# Fitting a nanobody to a bacterial universal stress protein

This site asks a binder to handle two kinds of chemistry at once. A helix presents charged groups among nonpolar side chains, and beside it runs a histidine-bearing strand with backbone groups available for hydrogen bonding. A binder must cover that surface while compensating the polar groups it takes away from water.

The target is a bacterial universal stress protein: MVCYQDTDVAKATLKLSQKYAKEWHVAIDVVSTFKREEPLAIPEVKRMEDEFHVQIKEQFINSDIPYHAHLLVDIYSSGEQLVKFSEGKDYEFIFIGISKRSKVGKLLFGSTAQYIILNAPFPVITVNGLGR

The starting binder is a 118-residue nanobody: QVQLVESGGGLVQAGGSLRLSCAASRSVFNIVDMGWYRQAPGKQRELVADISSSGRIKYADSVKGRFTIARDNAKNTAYLQMNSLKPEDTAVYYCNAVIYRYGAEQLWGQGTQVTVSS

Predicted complex (target, then binder):
Amino acid sequence: MVCYQDTDVAKATLKLSQKYAKEWHVAIDVVSTFKREEPLAIPEVKRMEDEFHVQIKEQFINSDIPYHAHLLVDIYSSGEQLVKFSEGKDYEFIFIGISKRSKVGKLLFGSTAQYIILNAPFPVITVNGLGR
Amino acid sequence: QVQLVESGGGLVQAGGSLRLSCAASRSVFNIVDMGWYRQAPGKQRELVADISSSGRIKYADSVKGRFTIARDNAKNTAYLQMNSLKPEDTAVYYCNAVIYRYGAEQLWGQGTQVTVSS
Repeated sequence: MVCYQDTDVAKATLKLSQKYAKEWHVAIDVVSTFKREEPLAIPEVKRMEDEFHVQIKEQFINSDIPYHAHLLVDIYSSGEQLVKFSEGKDYEFIFIGISKRSKVGKLLFGSTAQYIILNAPFPVITVNGLGR
Repeated sequence: QVQLVESGGGLVQAGGSLRLSCAASRSVFNIVDMGWYRQAPGKQRELVADISSSGRIKYADSVKGRFTIARDNAKNTAYLQMNSLKPEDTAVYYCNAVIYRYGAEQLWGQGTQVTVSS
């Protein structure tokens, strides 16, 4: 499972996960979230889903790795949505991108990454923006 | 299983025209987009044209004004009208679609050869 949250690191995360998926002969579930503060119209949600699905397709045009893309739209935090989605699945790994966030000499992970690391029911692999 | 079936490729002289068709082999309920990618020898696949279910269209800069994509949602069919063909358009043209069943996934056609002679 690949958590596709932050565009800068999410592409690097997806690229690395494809290398592992090829080596292990597995498919990738690409999962993103949108936390809604208010109800959204059905056509608006569908437009968001379609835009996400096309964006993910573009990352796999020159790949033979099987994938399925999912956009989750809910009132819960991104971490809560991602952990809940992963429950009852049969994943080898959960991949998540992390951005280095510098705040006055501190390196901070986002609250989504912290939640997933502490609560996900599978091994978590973190990826920085350099694909390392 | 759903397959994409391509037709309309072939050999044409420079300045000529071709029309490609791509149809789903079965009834498909949720096609997100349909489009065409091409691959010349020794190159990666590149976008040619893409059309969403709502009619939003994207073209590669190299084909703008020469190629036209259209979609018939009732038939789950896309058409690529290729006018003013150049030798540089020579490639295998692949139909691509994004479908929704369990999550979104992409499908590829087998490819159809387009050859433009000078």

Numbering is sequential along each chain, with no antibody scheme applied. All structures and binding outcomes here are computed, and none is measured.

Initially, the binder's CDR3 loop lies against the target's helix and strand, CDR1 and CDR2 form salt bridges to the helix, and framework residues meet target I61 and N62. Each round makes one substitution in the parent sequence, meaning the best design so far.

## Round 1: E105S

Binder E105, in CDR3, rests against H68 on the target's strand. The E105S variant is predicted to gain affinity and becomes the parent sequence.

Serine only brushes target Y67 and H68, so new contacts do not explain the gain. Perhaps it helps to remove a long, charged side chain that had no salt-bridge partner.

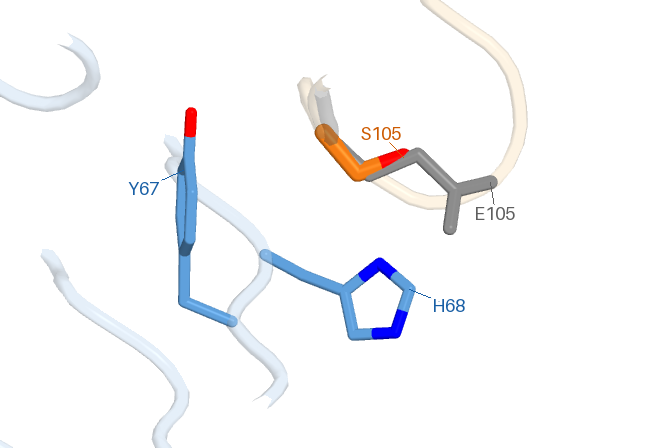
E105S beside target Y67 and H68, with the old side chain in gray, the new one in orange and target residues in blue. These views use one predicted model apiece and draw its polar contacts as dashes; the text counts only contacts that most of the models share.

## Round 2: S105P

Proline replaces binder S105, which grazes target Y67 and H68. With S105P, the binder is predicted to hold the target far less firmly, so serine stays.

No reliable bound arrangement emerges. Proline restricts the backbone and lacks an amide hydrogen, which may disturb the main-chain hydrogen bond between neighboring binder A104 and target A69.

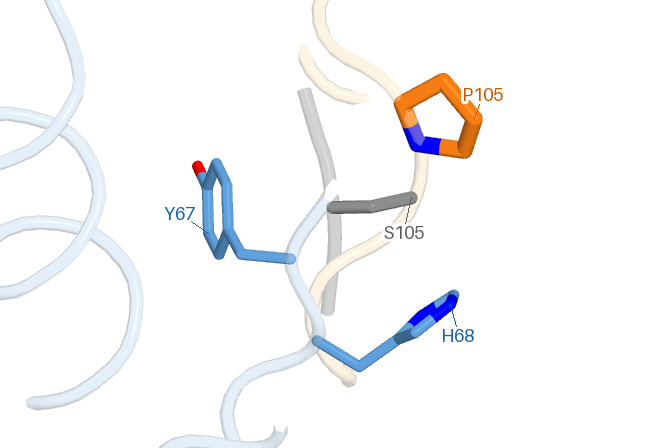
S105P near target Y67 and H68.

## Round 3: Y100K

Binder Y100, in CDR3, lies against H53 on the target's helix. The predicted interaction for Y100K is better than that of the parent sequence, and lysine is carried forward.

Lysine keeps the contact with H53 and adds a salt bridge to target E49. The likely advantage is that its hydrocarbon stem can still pack while its charged tip reaches the acid.

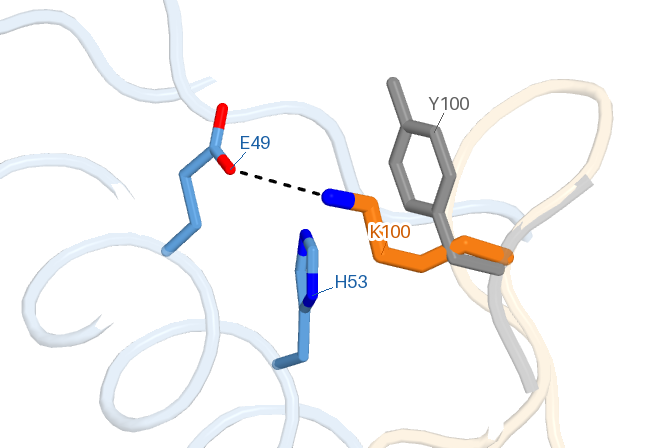
Y100K with target E49 and H53.

## Round 4: G103R

Binder G103, in CDR3, makes only glancing contact with target H68, A69 and H70. G103R yields a binder expected to grip far less firmly than the parent sequence, and it is set aside.

The variant has no dependable modelled placement. Arginine may crowd the strand, or the loop may need a backbone shape that glycine adopts most easily.

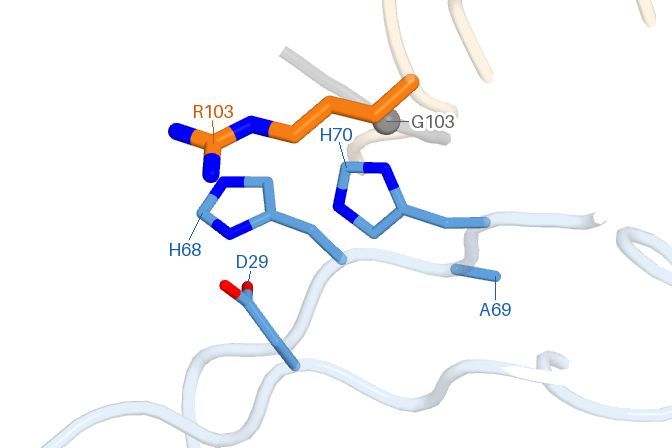
G103R near target D29, H68, A69 and H70.

## Round 5: G103S

Serine now replaces the same binder glycine beside target H68, A69 and H70. The computed effect of G103S on target engagement is a large reduction, so glycine remains.

Serine hydrogen-bonds to H68 and leans on H70. However, binder Y102 loses its hydrogen bond and packing with target D29, along with its backbone hydrogen bond to H68. Even a small side chain seems to gain local contacts at its neighbor's expense.

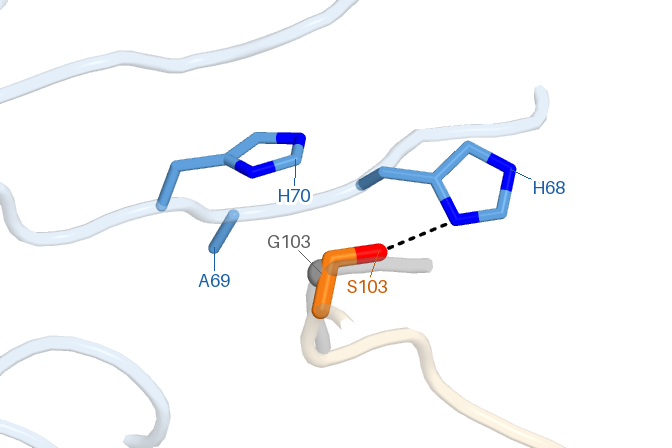
G103S with target H68, A69 and H70.

## Round 6: Y102L

Binder Y102, in CDR3, lies against target D29, H68, H70 and K89, with a hydrogen bond to D29 and a backbone hydrogen bond to H68. The Y102L variant's predicted affinity sinks below that of the parent sequence, which keeps its tyrosine.

Leucine merely skims H70. It has neither a flat ring nor a hydroxyl, and so probably suits this polar patch poorly.

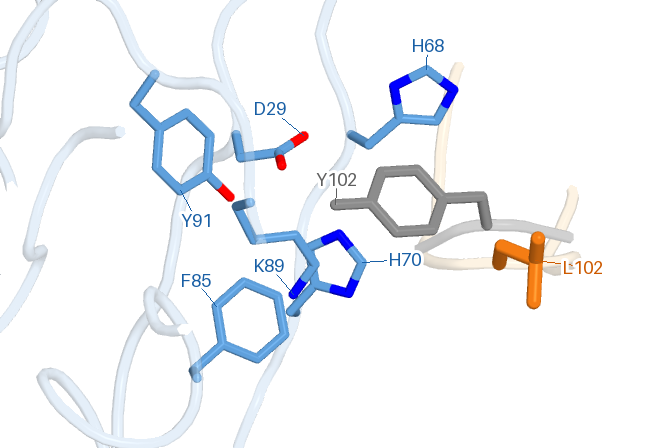
Y102L among target D29, H68, H70, F85, K89 and Y91.

## Round 7: A104W

Binder A104, in CDR3, touches target H53 and shares a main-chain hydrogen bond with target A69. The A104W variant gains affinity in the prediction and becomes the parent sequence.

Tryptophan preserves that bond and packs against target E49, F52, H53, A69 and L71, spanning helix and strand. Burying this partly nonpolar surface probably drives the gain.

Other contacts shift too. Binder Y37 now packs against target K57, and binder N96 gains a hydrogen bond to it. Meanwhile, binder D33 loses its salt bridge to K57, binder V32 leaves target D50, and binder K100 leaves target H53.

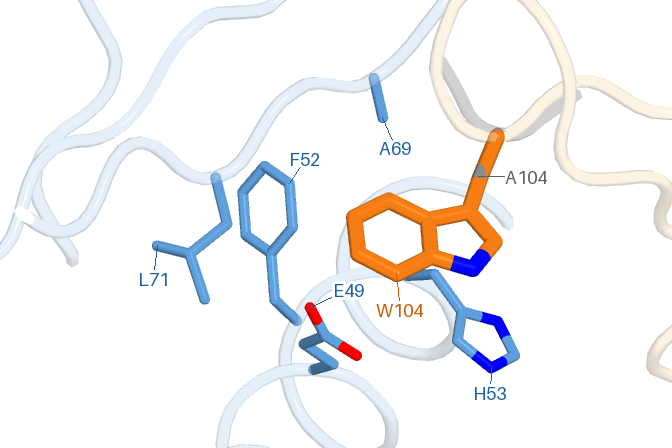
A104W with target E49, F52, H53, A69 and L71.

## Round 8: D50P

The binder's own D50, in CDR2, forms a salt bridge with target K57. With D50P, the modelled binder holds the target much less firmly, and aspartate is retained.

No trustworthy pose is found. Proline removes the charge and may also distort the binder's strand, and this substitution cannot separate the two effects.

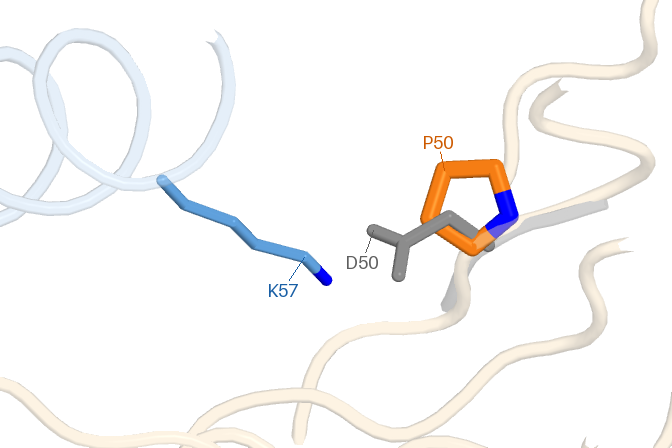
D50P near target K57, with the variant laid onto the earlier design's pose.

## Round 9: W104G

Binder W104 contacts target E49, F52, H53, A69 and L71 and bonds to the A69 backbone. The predicted interaction for W104G is far worse than that of the parent sequence, so tryptophan stays.

The binding mode becomes uncertain. Since alanine supported a bound pose, losing the ring may be only part of the cause. A second consecutive glycine could also leave the loop too flexible.

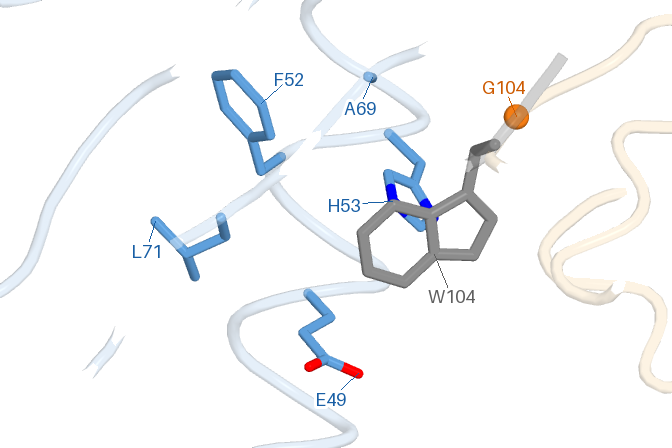
W104G near target E49, F52, H53, A69 and L71.

## Round 10: G103W

In the current parent sequence, binder G103 lightly touches target A69 and H70. G103W yields a binder predicted to grip much less firmly, and it is not kept.

The ring settles against target H68 and H70, but binder K100 loses its salt bridge to target E49, and binder Y102 loses its hydrogen bond and packing with target D29. As with serine, the added side chain appears to displace more valuable contacts.

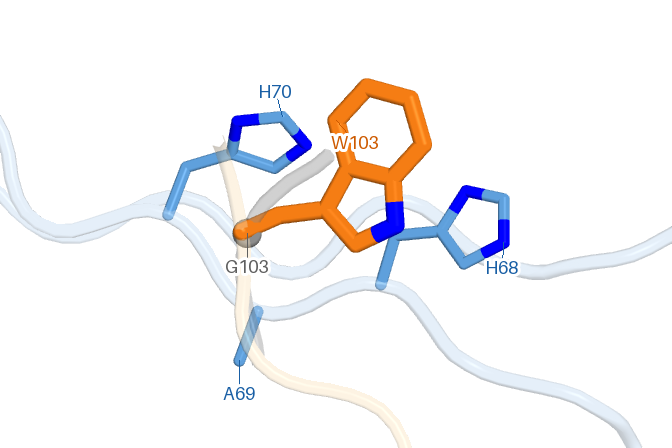
G103W with target H68, A69 and H70.

## Round 11: K100N

Binder K100 pairs with target E49 through a salt bridge. The computed effect of K100N is sharply reduced engagement, and lysine remains.

Asparagine finds no lasting contact, and binder Y102 stops packing against target D29 and K89. A short, neutral amide apparently cannot replace the charge pair, which may also help position the loop.

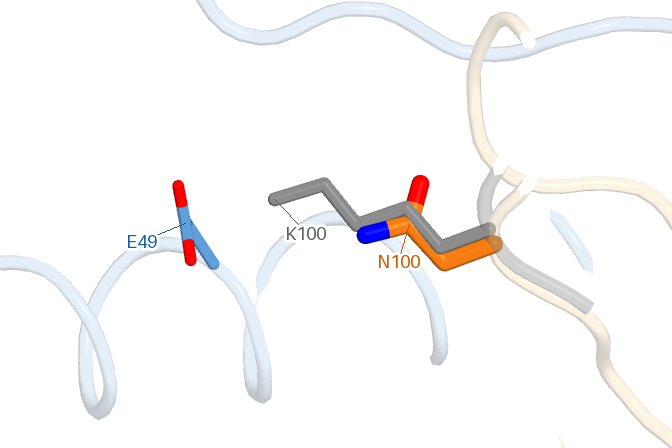
K100N near target E49.

## Round 12: G103P

Proline takes the place of binder G103, which just reaches target A69 and H70. The G103P variant's expected affinity falls far below that of the parent sequence, and glycine stays.

No convincing complex is predicted. Small, large, charged and rigid replacements have all fared poorly here, suggesting that the loop needs glycine's backbone freedom, its minimal size, or both.

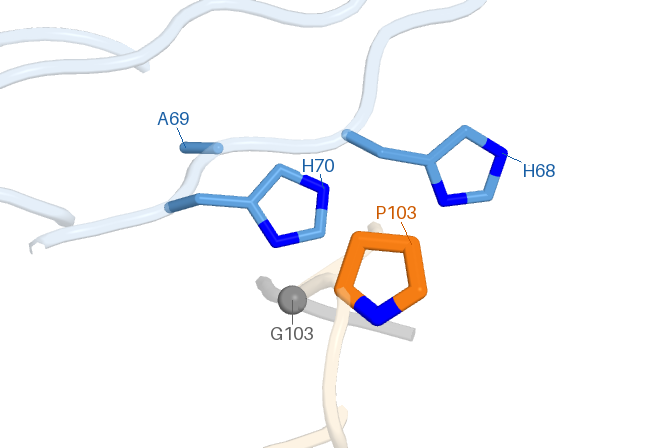
G103P near target H68, A69 and H70, with the variant laid onto the earlier design's pose.

## Round 13: D33Y

Binder D33, in CDR1, now makes only faint contact with target H53 and V54. The D33Y variant is predicted to lose a great deal of affinity and is dropped.

It has no well-defined pose, and aspartate's sparse contacts do not explain so large a change. Tyrosine may be too bulky, or the negative charge may still help near target K57.

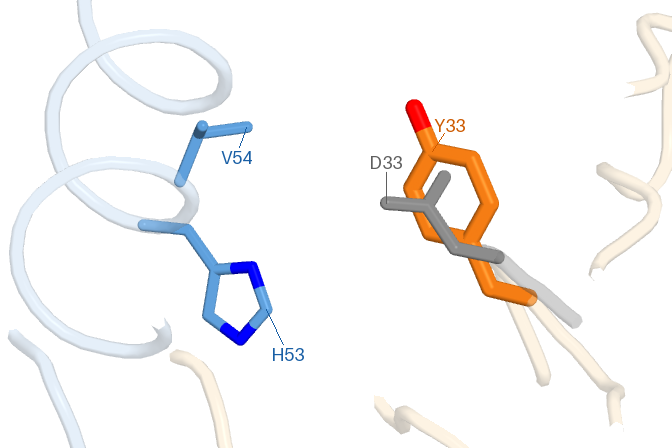
D33Y near target H53 and V54.

## Round 14: K100F

Phenylalanine replaces binder K100, the salt-bridge partner of target E49. With K100F, the binder is expected to hold the target far less firmly, so the parent sequence is unchanged.

The ring makes no persistent contact, and a new hydrogen bond from binder R45 to the backbone of target I61 does not compensate. Lysine has outperformed tyrosine, asparagine and phenylalanine, which points to positive charge with sufficient reach.

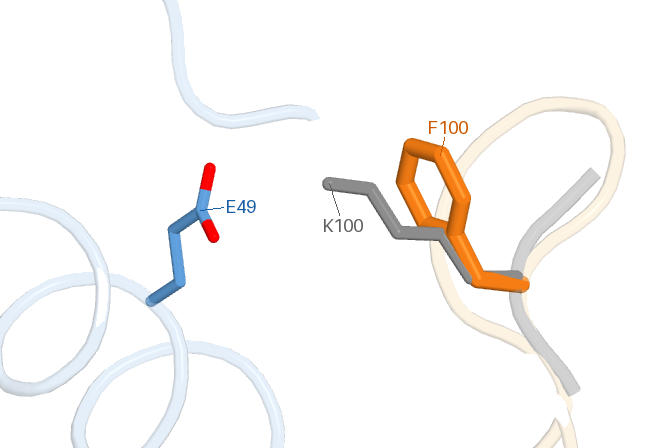
K100F near target E49.

## Round 15: Y102S

Binder Y102 hydrogen-bonds to target D29 and, through a backbone group, to H68, while packing against both and against H70 and K89. The predicted interaction for Y102S is worse than that of the parent sequence, and tyrosine is kept.

Serine scarcely reaches H70. The salt bridge from binder K100 to target E49 also disappears, as does the hydrogen bond from binder Q106 to the backbone of target F60. Taken with leucine, this suggests that the site favors a hydroxyl carried on a long, flat side chain.

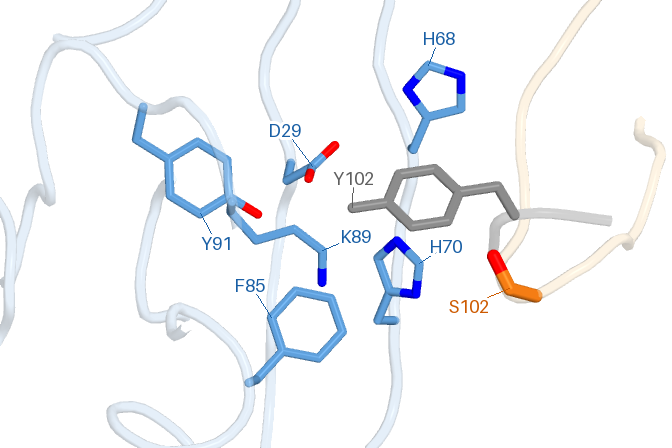
Y102S among target D29, H68, H70, F85, K89 and Y91.

## What this target wants from a binder

The best design combines E105S, Y100K and A104W. It is predicted to bind far better than the starting nanobody, with a confidently modelled interface.

Its sequence is: QVQLVESGGGLVQAGGSLRLSCAASRSVFNIVDMGWYRQAPGKQRELVADISSSGRIKYADSVKGRFTIARDNAKNTAYLQMNSLKPEDTAVYYCNAVIKRYGWSQLWGQGTQVTVSS

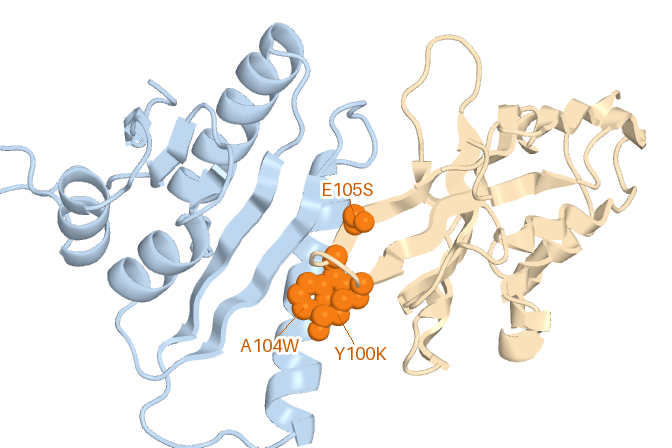
The final complex, with the target in pale blue, the binder in pale orange and side chains that differ from the start as orange spheres.

The predictions favor a CDR3 that engages both helix and strand. Binder position 100 wants a long, positive side chain for target E49, and position 102 wants tyrosine for target D29, H68, H70 and K89. Position 104 favors a large aromatic group against target F52, H53 and L71, with its backbone bonded to target A69. Glycine is preferred at 103, and serine is the best residue tried at 105.

Around this loop, binder D50 pairs with target K57, which binder Y37, N96 and V98 also contact. Binder Q44, R45, Q106 and W108 extend the interface over target F60, I61, N62 and Y67. Of these binder positions, only 50 is varied, so the others' roles rest on modelled contacts alone.

The predictions argue against proline at binder positions 50, 103 and 105, tyrosine at 33, neutral residues at 100, and smaller side chains at 102 or 104. Above all, they favor leaving binder G103 without a side chain, even where one could make contacts of its own.